User: A lone arginine stands among the alanines of a helix in my target, the small subunit of Brevibacillus acetolactate synthase.

The target sequence is: MEQRVQVLVENQPGVLARVAALYAEQGVNIDSFSVQPVAGSGLSRMLIVTSCDPAVLAQIVRQMEQLPEVKQVEQIEEAAKEPPAEETD

The starting nanobody, numbered sequentially, is: QVQLQESGGGLVQAGDSLRLSCAASGRSVSDLIMGWFRQAPGKEREFVAASFSGTDYADSVKGRFTISRNNAKNTVYLQMNSLKPEDTAVYYCVAIAIDRIPGTDPYSLKPYWGQGTQVTVSS

Predicted structure:
Amino acid sequence: MEQRVQVLVENQPGVLARVAALYAEQGVNIDSFSVQPVAGSGLSRMLIVTSCDPAVLAQIVRQMEQLPEVKQVEQIEEAAKEPPAEETD
Amino acid sequence: QVQLQESGGGLVQAGDSLRLSCAASGRSVSDLIMGWFRQAPGKEREFVAASFSGTDYADSVKGRFTISRNNAKNTVYLQMNSLKPEDTAVYYCVAIAIDRIPGTDPYSLKPYWGQGTQVTVSS
């Protein structure tokens, strides 16, 4: 099950290592990782793609949100999904 | 493949210092995200420190622990000062390999773990 997350982070040394360590702690490989700076802001946007259970991802997201360098975490749903209802977690 | 061997654990008293080593083989540590985790009895494994293009630390160890590297020896260290009984745990070294996905700009990240070394801090 593919899971996609966008993470808005401060451009600070060590933030990539800390985020990677959170996924490693849960035994989750990152299948695709990319980073793009946000122009004029001192921030970067990470796109992280994994194949893990939604419950495991939710735990990683909560841990990322506790990091001072992480400003926003947004889970991205697959585009082809039929929409019965929105869920929050 | 990356293989890791931790050493340097032991029994010490509160206030002592201890230096852990993690010798890597298979890949150069200069090309890896290197880190340390620990697991105390009855607790989940927790982050301690990480190093790549900079360093980061858990709040509970900031100012007391320092991660460093010796690229010539392909080894990563964790210097632990002012040890407390709550630092008692098995300490694990982790190496996270960064590989290009063929034909793309994104990277994959894959963790490799050591076997752990026990640190016990008596009061």

In its CDR3, Tyr107 makes a backbone-to-backbone hydrogen bond with target Phe33. Is the Tyr107Arg mutant a stronger binder?

Expert: Every structure and binding outcome here is computed, with nothing measured. No, it is predicted to be equivalent, so Tyr107 stays. Arginine keeps the hydrogen bond, which needs no aromatic ring.

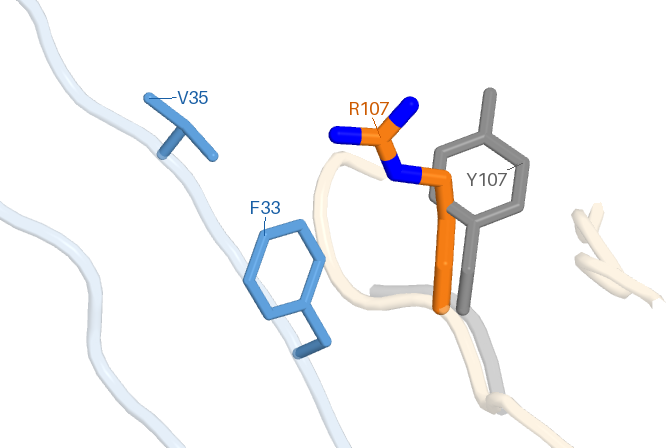
Tyr107Arg is shown with the old side chain gray, the new one orange, and target Phe33 and Val35 blue. Each close-up shows one of several predicted models, with close polar atoms joined by dashes; some don't hold up in repeat predictions, and the text doesn't count them.

User: Ile96 in CDR3 rests against target Ala20 and Ala24. Does Ile96Glu disrupt association?

Expert: Yes, predicted association suffers, and no reliable pose emerges. These helix alanines offer a carboxylate no partner, so burying it is probably costly.

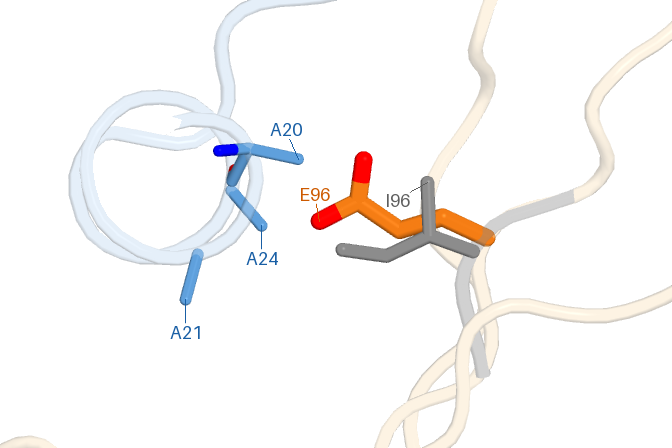
Ile96Glu is shown with target Ala20, Ala21 and Ala24.

User: Lys110 in CDR3 grazes target Asn29. Does Lys110Asp make the nanobody stick better?

Expert: No, predicted binding worsens, and the placement becomes uncertain. So faint a contact doesn't explain this, though the acidic target may disfavor added negative charge.

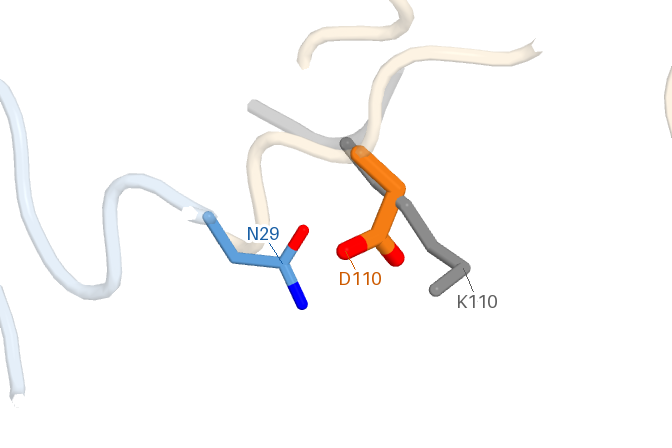
Lys110Asp is overlaid on the parent's pose beside target Asn29.

User: Pro106 in CDR3 brushes target Ser32 and Phe33. Does Pro106Gly weaken or strengthen binding?

Expert: It greatly strengthens predicted binding, and this mutant becomes the parent sequence. Glycine adds only a faint touch on target Ser34. Removing proline's constraint may let the loop settle along the target's strand.

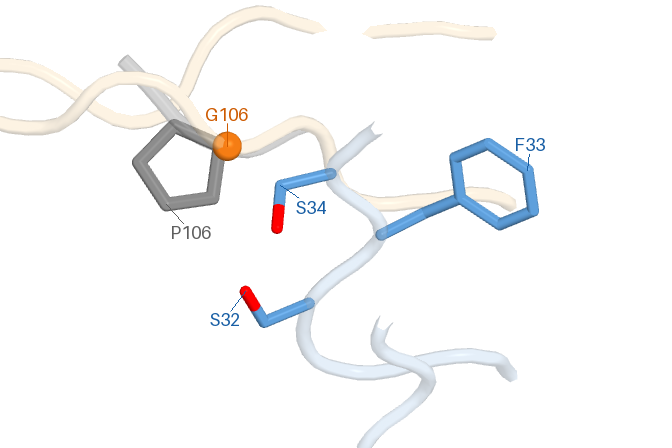
Pro106Gly is shown with target Ser32, Phe33 and Ser34.

User: Pro111 in CDR3 sits against target Ala24 and Asn29. Does Pro111Phe enhance affinity over the new parent?

Expert: No, predicted affinity is greatly diminished. The ring also reaches target Ala20, but contacts shift elsewhere: binder Phe47, Ala50 and Phe52 lose target Arg18, Ala17 and Leu16, respectively, while others form. The bulk seems to displace the nanobody along the helix.

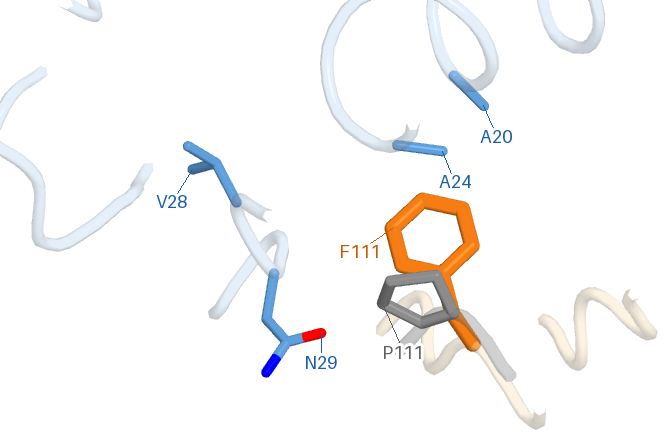
Pro111Phe is shown with target Ala20, Ala24, Val28 and Asn29.

User: Consider Tyr107Gly, at the backbone bond to target Phe33. Does it raise, lower or preserve binding?

Expert: It sharply lowers predicted binding. The bond survives and neighboring residues even gain contacts, so these don't explain the drop. Since arginine is tolerated, glycine may leave this strand-pairing segment too flexible.

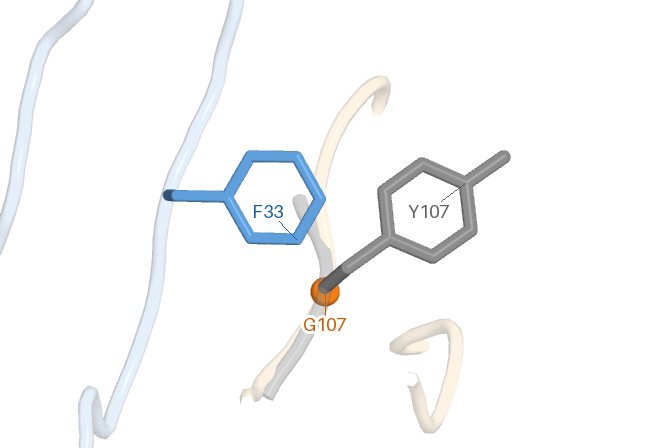
Tyr107Gly is shown with target Phe33.

User: Ser108 in CDR3 lightly touches target Ile30 and Asp31. Is Ser108Arg a stronger binder than the parent?

Expert: Yes, it is predicted to be stronger and is carried forward. The contacts stay just as light. Attraction to target Asp31 is plausible, although no salt bridge appears.

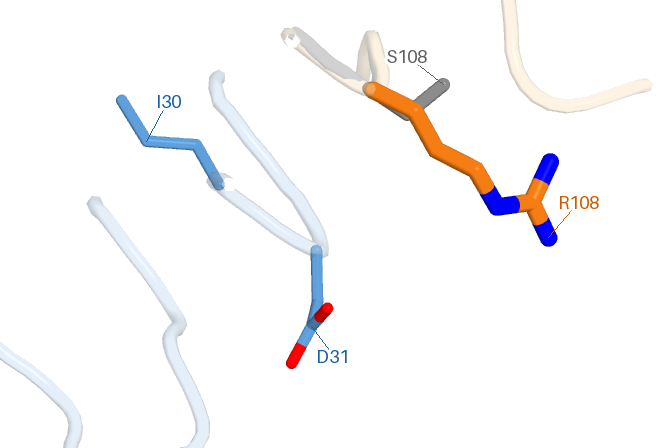
Ser108Arg is shown with target Ile30 and Asp31.

User: Does Arg108Gly, replacing that arginine beside target Ile30 and Asp31, disrupt association?

Expert: Yes, severely, in the prediction. Glycine still skims both residues, while binder Ile33 loses target Leu16. Losing the charge and loosening the backbone could both contribute.

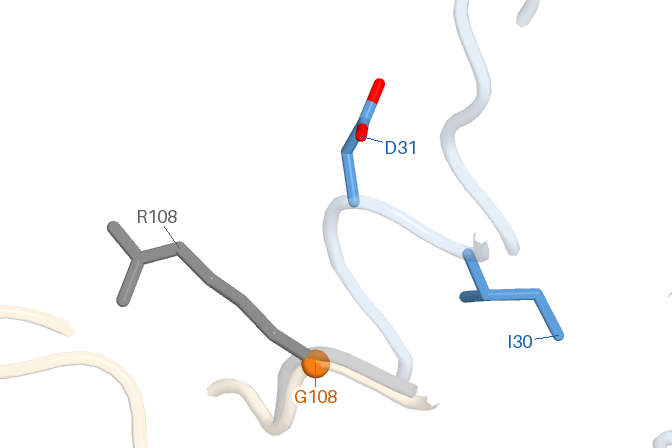
Arg108Gly is shown with target Ile30 and Asp31.

User: Phe52 in CDR2 leans on target Leu16. Does Phe52Ala improve binding?

Expert: No, predicted binding is much worse. Alanine loses that leucine and only grazes target Ala17, probably leaving a hydrophobic patch uncovered.

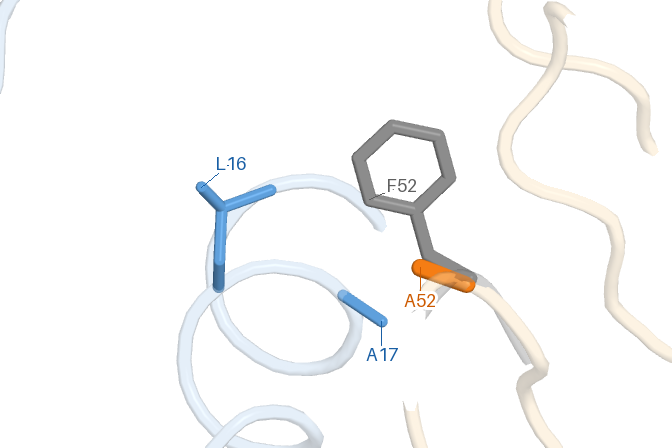
Phe52Ala is shown with target Leu16 and Ala17.

User: Asp105 in CDR3 skims target Phe33 and Ser34. Does Asp105Gly weaken or strengthen binding?

Expert: Neither; predicted binding is steady, and the parent is retained. The same faint contacts remain, suggesting the side chain contributes little.

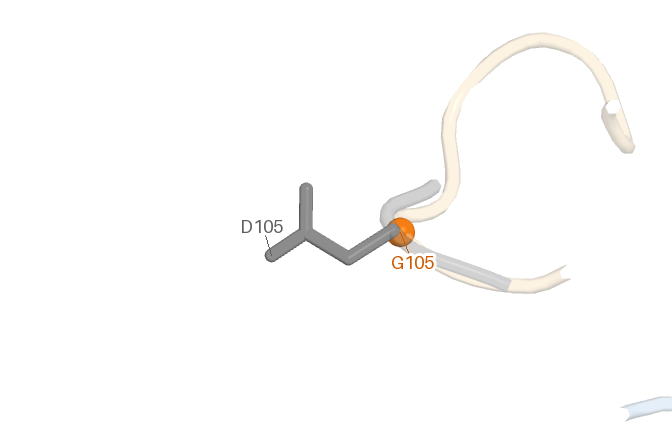
Asp105Gly is shown with no target residue near enough to draw.

User: Pro111 still lies against target Ala24 and Asn29. With Arg108 present, does Pro111Phe enhance affinity?

Expert: No, predicted affinity again falls steeply. Phenylalanine adds target Ala20 and a backbone hydrogen bond to Asn29, but binder Ile33 and Ala50 lose target Ala17, and binder Phe47 loses target Arg18. The gains apparently cannot offset a disturbed fit on the helix.

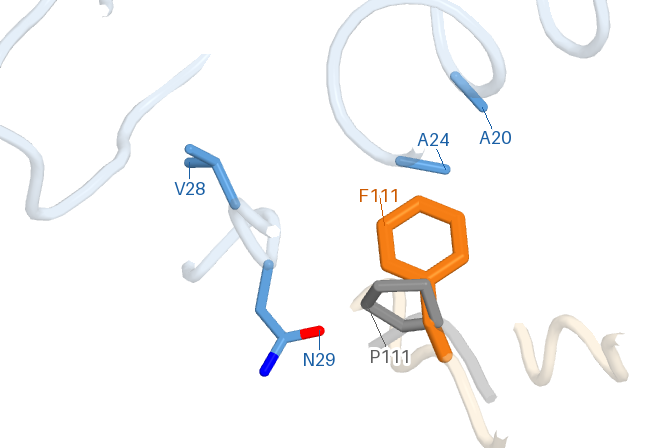
Pro111Phe is shown with target Ala20, Ala24, Val28 and Asn29.

User: Consider Asp56Ser in CDR2, where the aspartate forms a salt bridge with target Arg18 and lies near target Glu69. Does it raise, lower or preserve binding?

Expert: It raises predicted binding and joins the parent sequence. Serine still rests against Arg18, giving up both the salt bridge and the like-charge encounter with Glu69. Relieving that repulsion seemingly outweighs the lost ion pair.

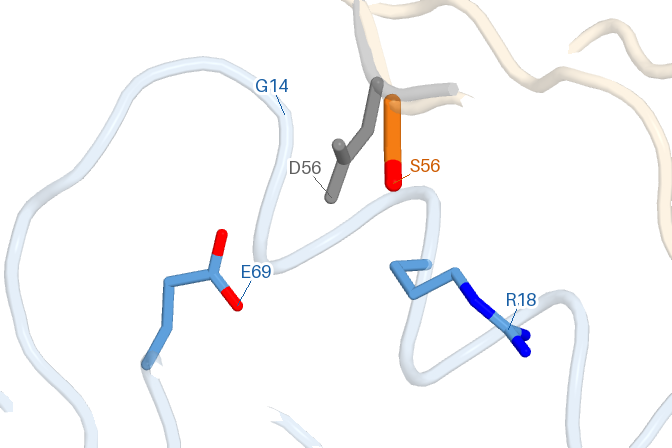
Asp56Ser is shown with target Gly14, Arg18 and Glu69.

User: Gly54 in CDR2 just reaches target Pro13 and Gly14. Is Gly54Leu a stronger binder than the parent?

Expert: No, it is predicted to be far weaker. Leucine presses against Pro13, but may crowd that target loop or strain a CDR2 turn suited to glycine.

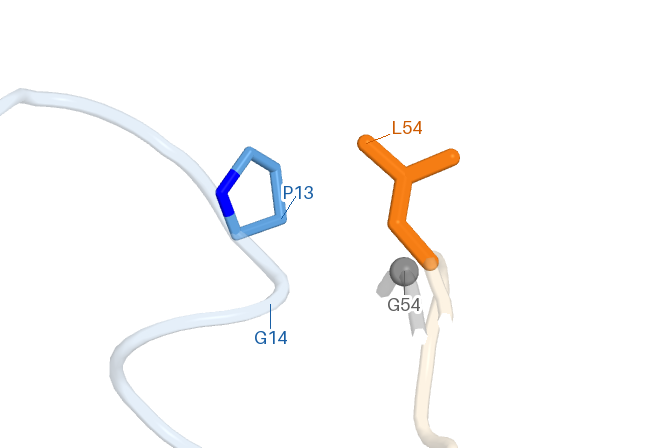
Gly54Leu is shown with target Pro13 and Gly14.

User: Does Asp105Glu, lengthening the acid that brushes target Phe33 and Ser34, disrupt association?

Expert: No, predicted association is unaffected, and Asp105 stays. Glutamate makes the same marginal contacts, so its extra reach apparently finds no useful partner.

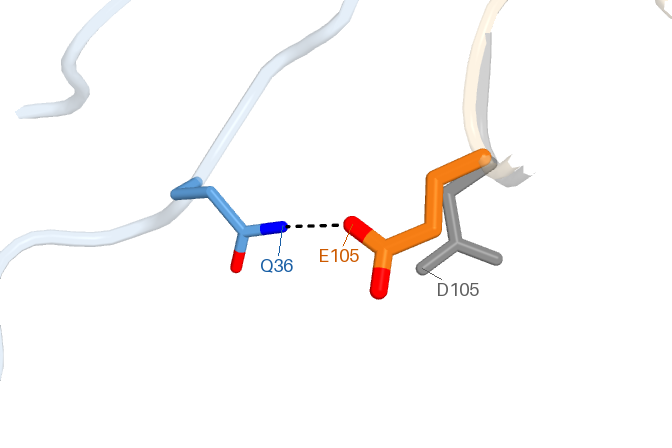
Asp105Glu is shown with target Gln36.

User: Does Asp105Asn, removing the charge at that light contact with target Phe33 and Ser34, help the nanobody stick?

Expert: No, predicted binding stays roughly where it is, leaving the parent unchanged. Asparagine also grazes target Gln36. Neither charge nor length seems to matter much among the residues tried here.

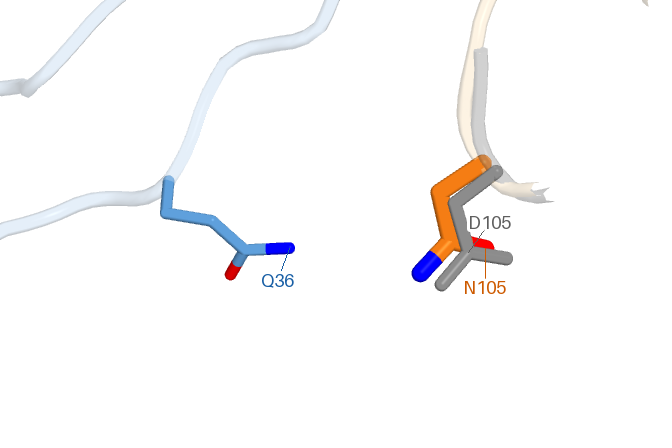
Asp105Asn is shown with target Gln36.

User: Does Gly54Val, at the glycine skirting target Pro13 and Gly14, weaken or strengthen binding?

Expert: It greatly weakens predicted binding. Valine meets Pro13 and binder Ser56 gains a hydrogen bond to target Arg18, but binder Ile33 loses target Leu16 and binder Ala50 loses target Ala17. As with leucine, crowding or backbone strain is the likely cause.

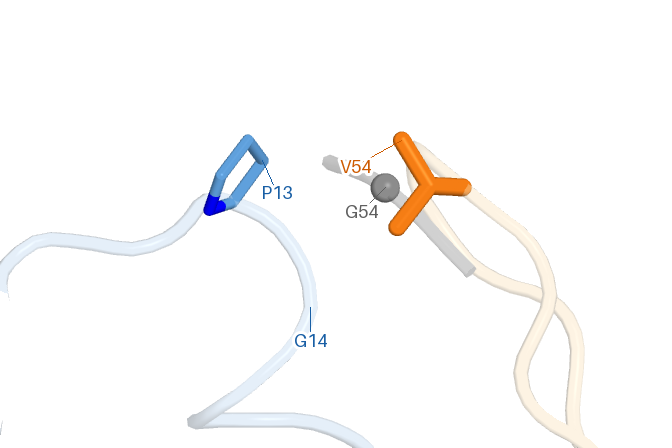
Gly54Val is shown with target Pro13 and Gly14.

User: Arg108 remains lightly against target Ile30 and Asp31. With Ser56 in place, does Arg108Gly enhance affinity?

Expert: No, predicted affinity is again greatly diminished. This time the contacts are essentially unchanged and offer no explanation, leaving charge and backbone flexibility as possible causes.

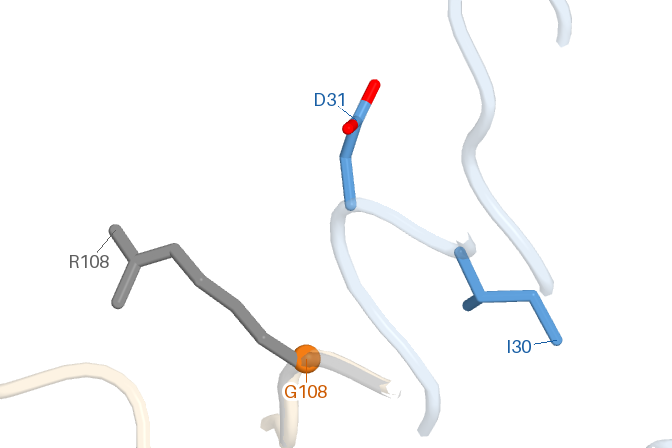
Arg108Gly is shown with target Ile30 and Asp31.

User: Which design is best overall, and what does this target want?

Expert: The best is Asp56Ser+Pro106Gly+Ser108Arg, with a confidently modelled interface and far better predicted binding than the start.

Its sequence is: QVQLQESGGGLVQAGDSLRLSCAASGRSVSDLIMGWFRQAPGKEREFVAASFSGTSYADSVKGRFTISRNNAKNTVYLQMNSLKPEDTAVYYCVAIAIDRIPGTDGYRLKPYWGQGTQVTVSS

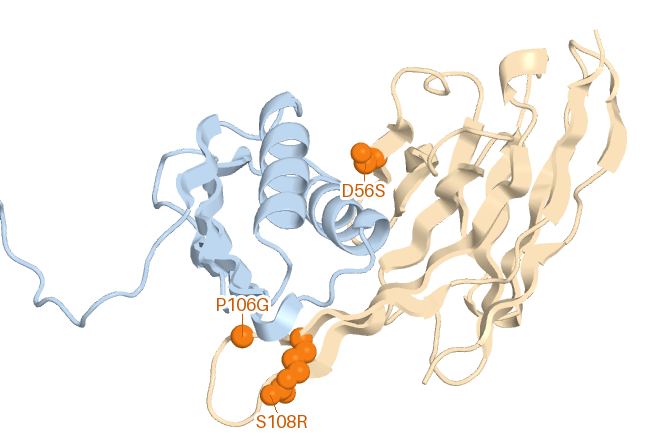
The final complex shows the target in pale blue, the binder in pale orange, and side chains that differ from the start as orange spheres.

The predictions favor a close, nonpolar cover for the target's helix. Binder Phe52 supplies a large hydrophobic side chain for target Leu16, while binder Ile96 and the compact Pro111 fit over the alanines around target Ala24. Binder Ile33, Phe37, Phe47, Ala50 and Trp113 complete that surface, though none is tested by mutation.

Along the target's strand, binder Tyr107 and Leu109 make backbone hydrogen bonds with target Phe33 and Ile30. In this loop the predictions favor glycine at binder position 106, tyrosine or arginine at 107, arginine at 108 and lysine over aspartate at 110, while 105 tolerates every substitution tried. In CDR2 they favor glycine at 54 and a neutral serine at 56, even at the cost of a salt bridge.

They disfavor acids at binder positions 56, 96 and 110, added bulk at 54 and 111, alanine at 52, and glycine at 107 or 108.